# Mutations in an antibody Fv against TBC1D23

The target was TBC1 domain family member 23 (TBC1D23) from Gallus gallus.

Target sequence: QLPADLRAKVWKIALNVVGKGDSLASWDGCLDLPEQSIIHKDCQELIDRLSVPEDEKSVLLLDIESVITFYCKSRNVKYSSCLGWIHLLRPLVHLRLPRSDLYNCFYAIMNKYIPRDCFLKGRPFHLFRLLLQYHEPELCSFLDTKKMTPDSYALNWLGSLFSYYCSTEVTQAIWDGYLQQA

Starting Fv: VH: EVQLVQSGAEVKKPGESLKISCKGSGYSFTSYWIGWVRQMPGKGLEWMGMIYPDDTYTDYSPSFQGQVTISADKSITTAYLQWSSLKASDTAMYYCARLDYGEYYGWFDPWGQGTLVTVSS VL: DIVMTQTPLSSPVTLGQPASISCRSSQSLVIEEGNTYLSWLQQRPGQPPRLLIYKISNRFSGVPDRFSGSGAGTDFTLKISRVEAEDVGVYYCMQATHVPLTFGGGTKVEIK

Predicted complex (target, then binder):
């Protein structure tokens, strides 16, 4: 487990972004995607759950919305709430990263750890559910009562690098080990 | 010793494609940007764009966006600059250079030796 | 785009005398959290550029102490205290604080 005050530095090293600088420097600053209102709403919901002073919330909201918007523009990807990107950003936001570091870490995680389209063709999620039922039967039963299929919750976990359904503290502990070992 | 070694001089005709290379050695190739700089005969330096080889994130100068493709193959520590259709106005010396944007740096070192590209009809 | 304006365009200098090159940016190169990525490059005839000064005033390894850089905000200066024959070439300022990265137009230093 990493000391909390060193976590930001260690994650930047593990993600190999220390030397990357400000990737958003080429962005025109425009928040003008067709889906921008959805991005804003999701970012606002994340910010509302944070325990930070109100004047810091407006800056964080702009930072997070800018990160998502620029990522969509640079990768030509349409944002959807179900992609789980808010859950990926949550552990990073708690590190109090400058916007440039936030973007670079997010981009690196998306590029290195988040599957793109390969899971849409193969569906090993039935096997995943069997393994989950063996190891965590109460959780598996709970998911069944919520009518969540294995492909939905496994995709949510893989798409959010295990952040979905976990507290920030638990997620950061997982990422401490996972990013260093990869 | 940290080095960037570029591919040799090229003589081409308008309309032809070209891909020139820049091979890095002596350092962690994936932890630094590789930038491309054009110098037209008798003129100054122009930044064309740069690539972060670890994740292939690429930034282009607006003047060169859509005109060239910058790419990298980290398995052989090599960056590339590519034209799909050369013009006579592409005649120039092309340099690659390593850039570190880290907390302590923000400068190009080392530079490659240059690749002279001549495009004539 | 940040325009980097160098003066003079040409600087003929007597051996052993000082030279001073000015570089002005169209916007401030200071960022709140960090470094001002203002560099000076030397390009000797027939050679690639080489780094002289980084972050305004830091001499790169192997650069003689007769080269010095100074400045802040939008105004930057490269000084050569005593010009030597090997200093002939074109000098460029470059900023990497903002994208696109931009160079000054160059200052040719030559011996009278």
């Amino acid at each position: 487990q990493l000391p909390a005050d060193l976590r930001a530095k260690v994650w930047k090293i593990a993600l190999n972004v220390v030397g990357k600088g400000d990737s958003l420097a080429s962005w025109d600053g425009c928040l003008d995607l067709p889906e921008q209102s959805i991005i804003h709403k999701d970012c606002q919901e994340l910010i509302d759950r944070l325990s930070v002073p109100e004047d810091e919330k407006s800056v964080l909201l702009l930072d997070i919305e800018s990160v998502i918007t620029f990522y969509c523009k640079s990768r030509n990807v349409k944002y959807s709430s179900c992609l789980g990107w808010i859950h990926l950003l949550r552990p990073l936001v708690h590190l109090r990263l400058p916007r440039s570091d936030l973007y670079n870490c997010f981009y690196a995680i998306m590029n290195k750890y988040i599957p793109r389209d390969c899971f849409l063709k193969g569906r090993p999620f039935h096997l995943f559910r069997l393994l989950l039922q063996y190891h965590e039967p109460e959780l598996c039963s709970f998911l069944d009562t919520k009518k969540m299929t294995p492909d939905s919750y496994a995709l949510n976990w893989l798409g959010s690098l295990f952040s979905y359904y976990c507290s920030t503290e638990v997620t950061q502990a997982i990422w401490d080990g996972y990013l260093q070992q990869a | 010793e940290v080095q960037l070694v570029q591919s040799g001089a090229e003589v081409k005709k308008p309309g032809e494609s070209l891909k020139i290379s820049c091979k890095g050695s002596g350092y962690s190739f994936t932890s630094y940007w590789i930038g491309w700089v054009r110098q037209m005969p008798g003129k100054g330096l122009e930044w064309m764009g740069m690539i972060y080889p670890d994740d292939t994130y690429t930034d282009y100068s607006p003047s060169f966006q859509g005109q060239v493709t910058i790419s990298a193959d980290k398995s052989i520590t090599t960056a590339y600059l590519q034209w799909s259709s050369l013009k006579a106005s592409d005649t120039a010396m092309y340099y690659c250079a390593r850039l570190d944007y880290g907390e302590y740096y923000g400068w190009f070192d080392p530079w490659g030796q240059g690749t002279l590209v001549t495009v004539s009809s | 785009d940040i325009v980097m304006t160098q003066t003079p365009l040409s600087s003929p200098v007597t051996l052993g005398q000082p030279a001073s090159i000015s570089c002005r940016s169209s916007q401030s190169l200071v960022i709140e959290e960090g470094n001002t990525y203002l560099s000076w490059l030397q390009q000797r005839p027939g050679q690639p550029p080489r780094l002289l000064i980084y972050k305004i005033s830091n001499r790169f390894s192997g650069v003689p102490d007769r080269f010095s850089g100074s400045g802040a905000g939008t105004d930057f200066t490269l000084k050569i205290s005593r010009v030597e024959a090997e200093d002939v070439g074109v000098y460029y300022c470059m900023q990497a604080t903002h994208v696109p990265l931009t160079f000054g137009g160059g200052t040719k230093v030559e011996i009278k």

All structures and binding effects described here were predicted by computation, and none was measured.

## Trial 1: H:T30Y and H:Y57N

H:T30, in CDR-H1, hydrogen-bonded through its backbone to target N16. (H: and L: mark the binder's heavy and light chains, target residues have no prefix, and each chain is numbered sequentially.) H:Y57, in CDR-H2, lay against K20, S23 and Y107 and hydrogen-bonded to the S23 backbone.

Together, H:T30Y and H:Y57N were predicted to be harmless but no improvement, so the starting design remained the reference, the best design so far. H:Y30 kept the backbone bond, which needs no particular side chain. H:N57 still touched K20 and Y107 and bonded to S23, so the pair probably preserved what mattered.

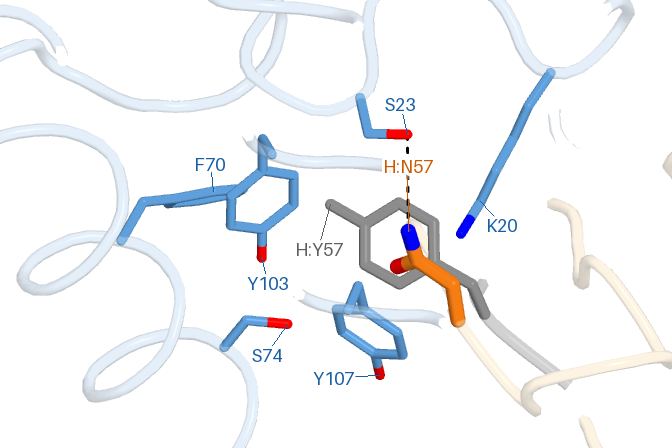
H:Y57N near K20, S23 and Y107, with the old side chain gray, the new one orange and target residues blue. In every panel, a dashed line is a polar contact in that particular model; the text goes by what most predictions agree on, which may be fewer bonds.

## Trial 2: H:W33R and H:Y57E

Two aromatic residues became charged. H:W33, in CDR-H1, had rested on K20 and hydrogen-bonded to its backbone, while H:Y57 had touched K20, S23 and Y107.

The variant was expected to be a weaker binder than the reference. It could not be placed reliably on the target. Arginine may have been repelled by K20, though the two mutations were not tested separately.

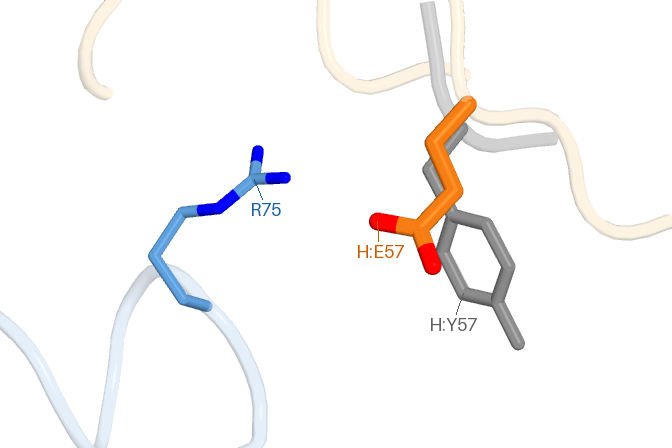
H:Y57E and target R75, with the reference overlaid on the variant's pose.

## Trial 3: H:D55G and H:D100T

This pair removed two aspartates. H:D55, in CDR-H2, had formed a salt bridge with K20 and contacted Y107 and N111, whereas H:D100, in CDR-H3, had only grazed G19.

The result scored far below the reference, and its binding geometry was uncertain. Losing the salt bridge is a plausible cause, and glycine may also have loosened the loop, but H:D100T could have contributed.

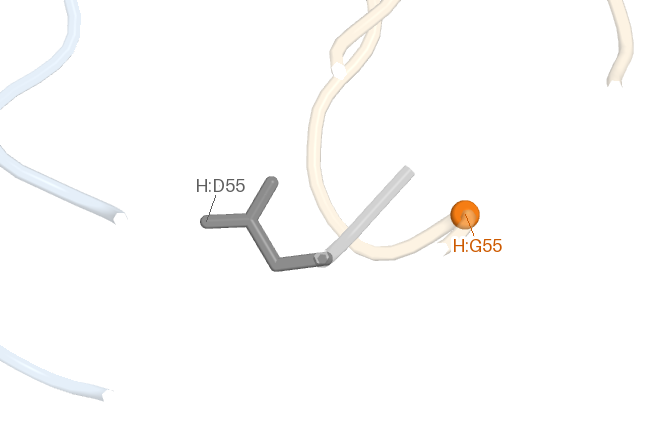
H:D55G, with the reference overlaid on the variant's pose.

## Trial 4: H:T56E and H:Y57D

Adjacent CDR-H2 residues became acidic. H:T56 had made no consistent contact with the target, while the H:Y57 ring had sat among K20, S23 and Y107.

The pair was computed to be favorable, and both mutations entered the reference. H:D57 kept contact with K20 and Y107 and added a salt bridge to K20, while H:E56 only brushed Y107. A second carboxylate beside the lysine may have outweighed the contacts that H:Y101 lost with G19, K20 and G21, although neither mutation was isolated.

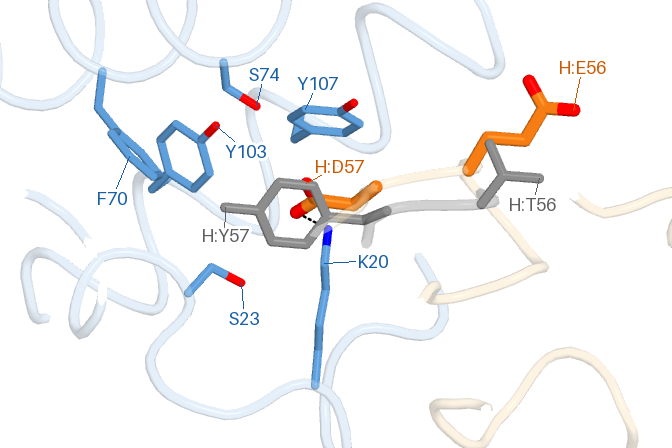
H:T56E and H:Y57D with target K20, S23 and Y107.

## Trial 5: L:V99W

L:V99, in CDR-L3, lay against the helical residues A25 and S26 and was enlarged to tryptophan.

This was expected neither to help nor to hurt, and valine stayed. The indole reached D22 and S23 as well as A25 and S26, and H:Y101 regained contact with G19 and K20. The cost of covering polar groups may have offset the broader contact.

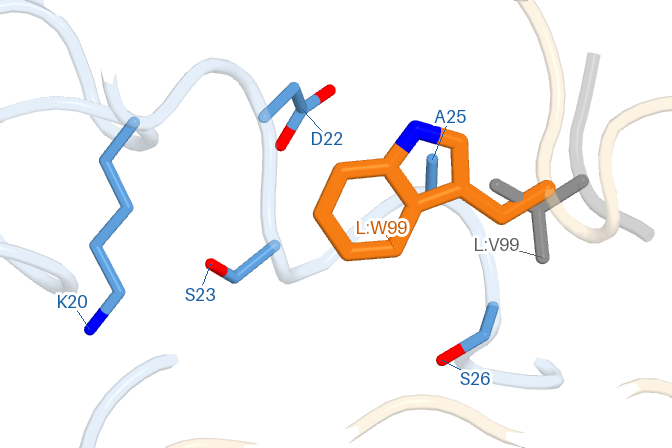
L:V99W with target D22, S23, A25 and S26.

## Trial 6: H:E103H

Histidine replaced H:E103 in CDR-H3. The glutamate had formed a salt bridge with K12 in the starting design but had no stable partner in the current reference.

The mutation was predicted to be very harmful and was dropped. No dependable pose emerged, and the reference's contacts did not explain the loss. The glutamate may have supported the loop's shape or provided longer-range attraction to target lysines.

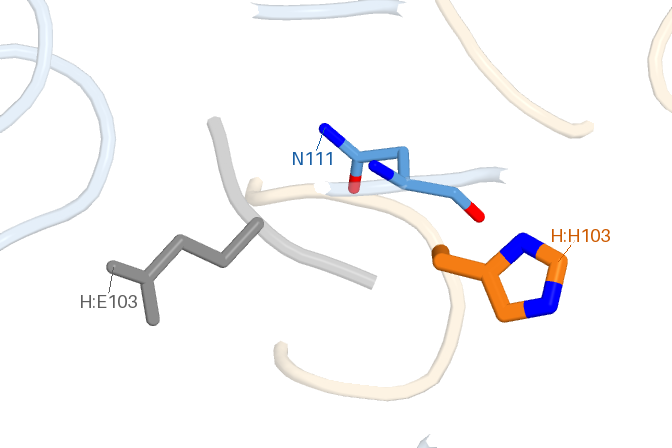
H:E103H and target N111, with the reference overlaid on the variant's pose.

## Trial 7: L:V99M

L:V99, still beside A25 and S26, was exchanged for the longer, more flexible methionine.

The variant scored about level with the reference and was not kept. Methionine touched the same two residues, apparently an even trade. New backbone hydrogen bonds from H:E103 to G19 and from H:Y104 to K20 brought no evident benefit.

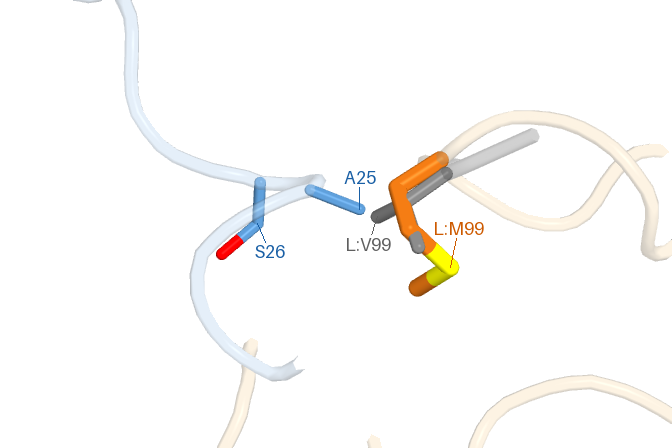
L:V99M with target A25 and S26.

## Trial 8: H:D54E and H:D57Y

H:D54, which contacted N16 and formed a salt bridge with K112, was lengthened by one carbon. H:D57, which paired with K20 and touched Y107, returned to tyrosine.

These mutations were computed to be unfavorable, so both aspartates stayed. The new contacts could not be assigned with confidence. Tyrosine gave up a charge beside K20, and glutamate may have fitted less well against K112, so either could have been responsible.

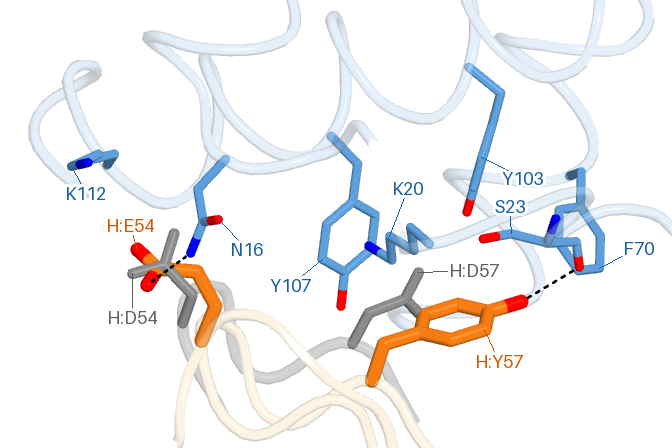
H:D54E and H:D57Y with target N16, K20, Y107 and K112.

## Trial 9: L:V99F

Phenylalanine took the place of L:V99 against A25 and S26.

The variant was expected to be a stronger binder and became the reference. L:F99 touched the same two residues, so the contacts alone did not explain the gain. A flat, rigid ring may cover these small side chains better than valine or methionine does, without extending onto D22 as tryptophan did.

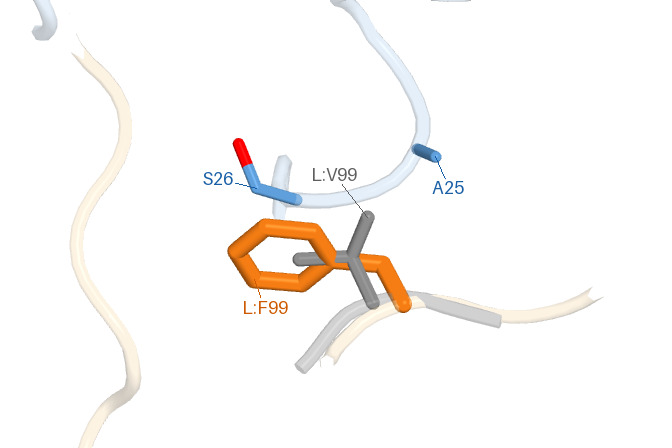
L:V99F with target A25 and S26.

## Trial 10: H:W33M

H:W33, which lay on K20 and hydrogen-bonded to its backbone, was changed to methionine.

This single mutation was expected to hurt badly, and tryptophan was retained. The variant had no well-defined placement. Methionine is hydrophobic but lacks both the broad face and the NH donor of an indole, suggesting that hydrophobicity alone was insufficient here.

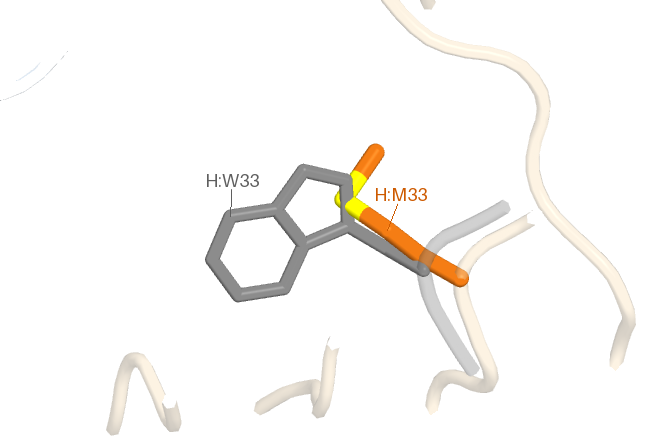
H:W33M, with the reference overlaid on the variant's pose.

## Trial 11: H:D59R and L:I31H

One residue changed in each chain. H:D59, in CDR-H2, had made only marginal contact with S26, and L:I31, in CDR-L1, had no lasting contact with the target.

The combination was predicted to be helpful, and both mutations were carried forward. H:R59 lay against S23 and F70 and hydrogen-bonded to S26 and the S23 backbone. L:H31 touched and hydrogen-bonded to D22, while H:D55 traded contact with K112 for N111. Arginine's reach and histidine's polar ring probably engaged groups the old residues could not, though their separate contributions were unknown.

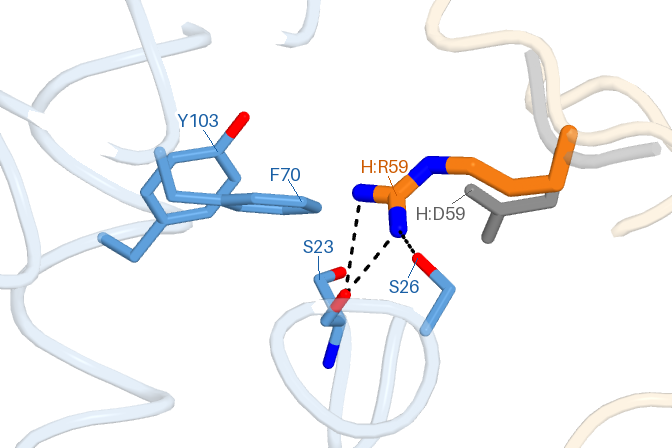
H:D59R with target S23, S26, F70 and Y103.

## Trial 12: H:D54R and H:R59D

Two CDR-H2 charges were reversed. H:D54 had bonded to N16 and paired with K112, and H:R59 had engaged S23, S26 and F70.

The swap scored far below the reference and gave no trustworthy pose. Net charge was unchanged, so placement probably mattered: arginine would face the positive K112, and aspartate would fall short of the contacts H:R59 had made.

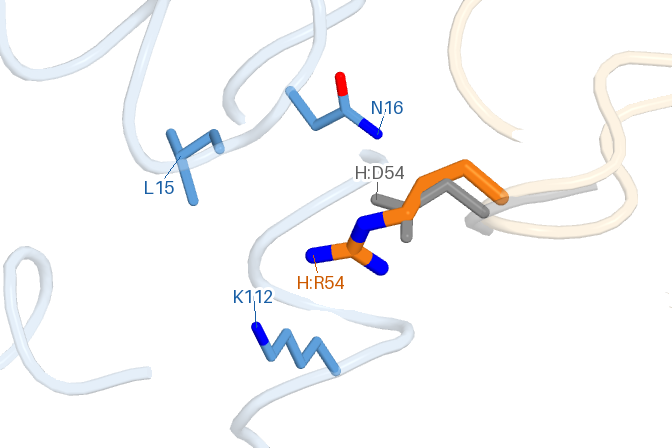
H:D54R with target L15, N16 and K112.

## Trial 13: H:W33A and H:D55G

Two partners of K20 were shortened. H:W33 had lain against that lysine and bonded to its backbone, while H:D55 had paired with its charge and touched Y107 and N111.

A much weaker binder was predicted, and the reference stood. With no reliable structure to inspect, the likeliest explanation was that K20 lost an aromatic surface and a salt bridge at once.

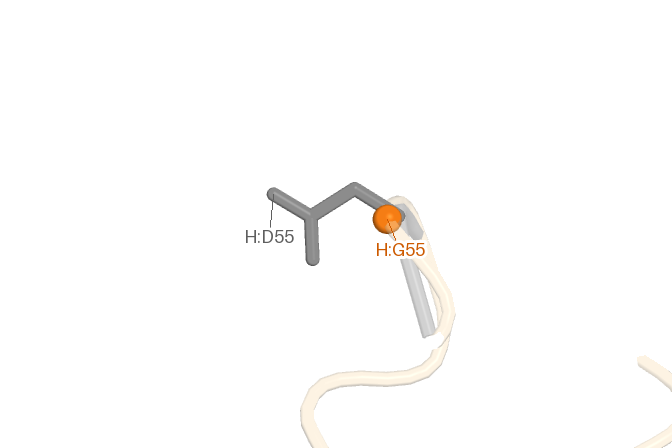
H:D55G, with the reference superimposed on this variant's pose.

## Trial 14: H:R59D and H:Y101Q

H:R59, the partner of S23, S26 and F70, reverted to aspartate. H:Y101, a CDR-H3 residue resting on K20, became glutamine.

The pair was computed to be strongly unfavorable and was discarded. Its pose was unresolved. Losing both the arginine's hydrogen bonds and a ring beside K20 could explain this, but the role of H:Y101 alone remained untested.

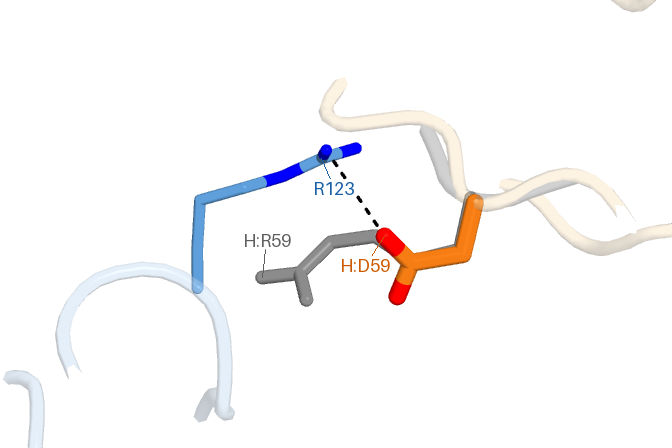
H:R59D and target R123, with the reference overlaid on the variant's pose.

## Trial 15: H:W33K and H:R59D

Lysine replaced H:W33 next to K20, and aspartate replaced H:R59 next to S23, S26 and F70.

These mutations were predicted to be severely harmful, leaving the reference unchanged. No convincing pose was found. Lysine would put like charges together at K20, probably compounding the loss of the indole and the arginine.

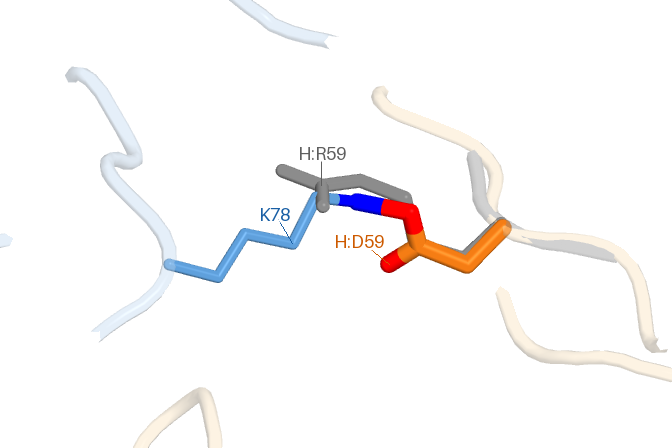
H:R59D and target K78, with the reference overlaid on the variant's pose.

## The design with H:T56E, H:Y57D, H:D59R, L:I31H and L:V99F

The best design overall came from trial 11. It scored far above the starting Fv, and its interface was predicted with moderate confidence.

Final Fv: VH: EVQLVQSGAEVKKPGESLKISCKGSGYSFTSYWIGWVRQMPGKGLEWMGMIYPDDEDTRYSPSFQGQVTISADKSITTAYLQWSSLKASDTAMYYCARLDYGEYYGWFDPWGQGTLVTVSS VL: DIVMTQTPLSSPVTLGQPASISCRSSQSLVHEEGNTYLSWLQQRPGQPPRLLIYKISNRFSGVPDRFSGSGAGTDFTLKISRVEAEDVGVYYCMQATHFPLTFGGGTKVEIK

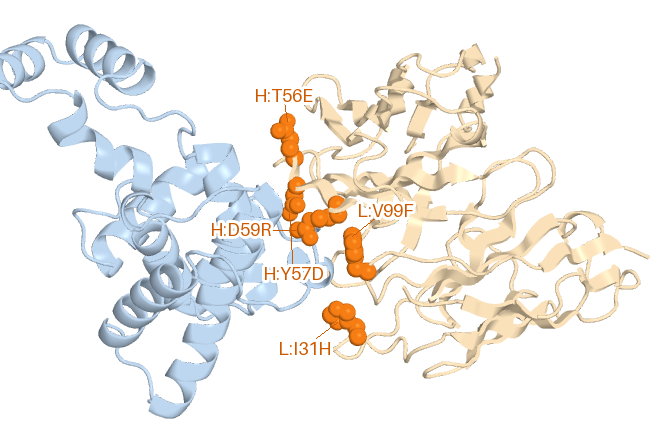
The whole final complex, with the target pale blue, the binder pale orange and side chains that differ from the start as orange spheres.

The predictions favored a binder that gripped the target loop from N16 to D22 and surrounded K20 with aromatic and acidic side chains. H:W33 and H:Y101 supplied the rings, with the clearest evidence for tryptophan, while H:D55 and H:D57 supplied salt bridges. H:D54 paired with K112 and joined H:T30, H:S31 and H:Y52 in hydrogen-bonding to N16.

Toward D22, S23 and S26, the predictions favored the hydrogen-bonding pair of H:R59 and L:H31, along with phenylalanine at L:99 over A25 and S26. They disfavored replacing H:W33 and, despite its lack of steady contact, changing H:E103 to histidine. Paired mutations also argued against altering H:D54, H:D55 or H:D57, or returning H:R59 to aspartate.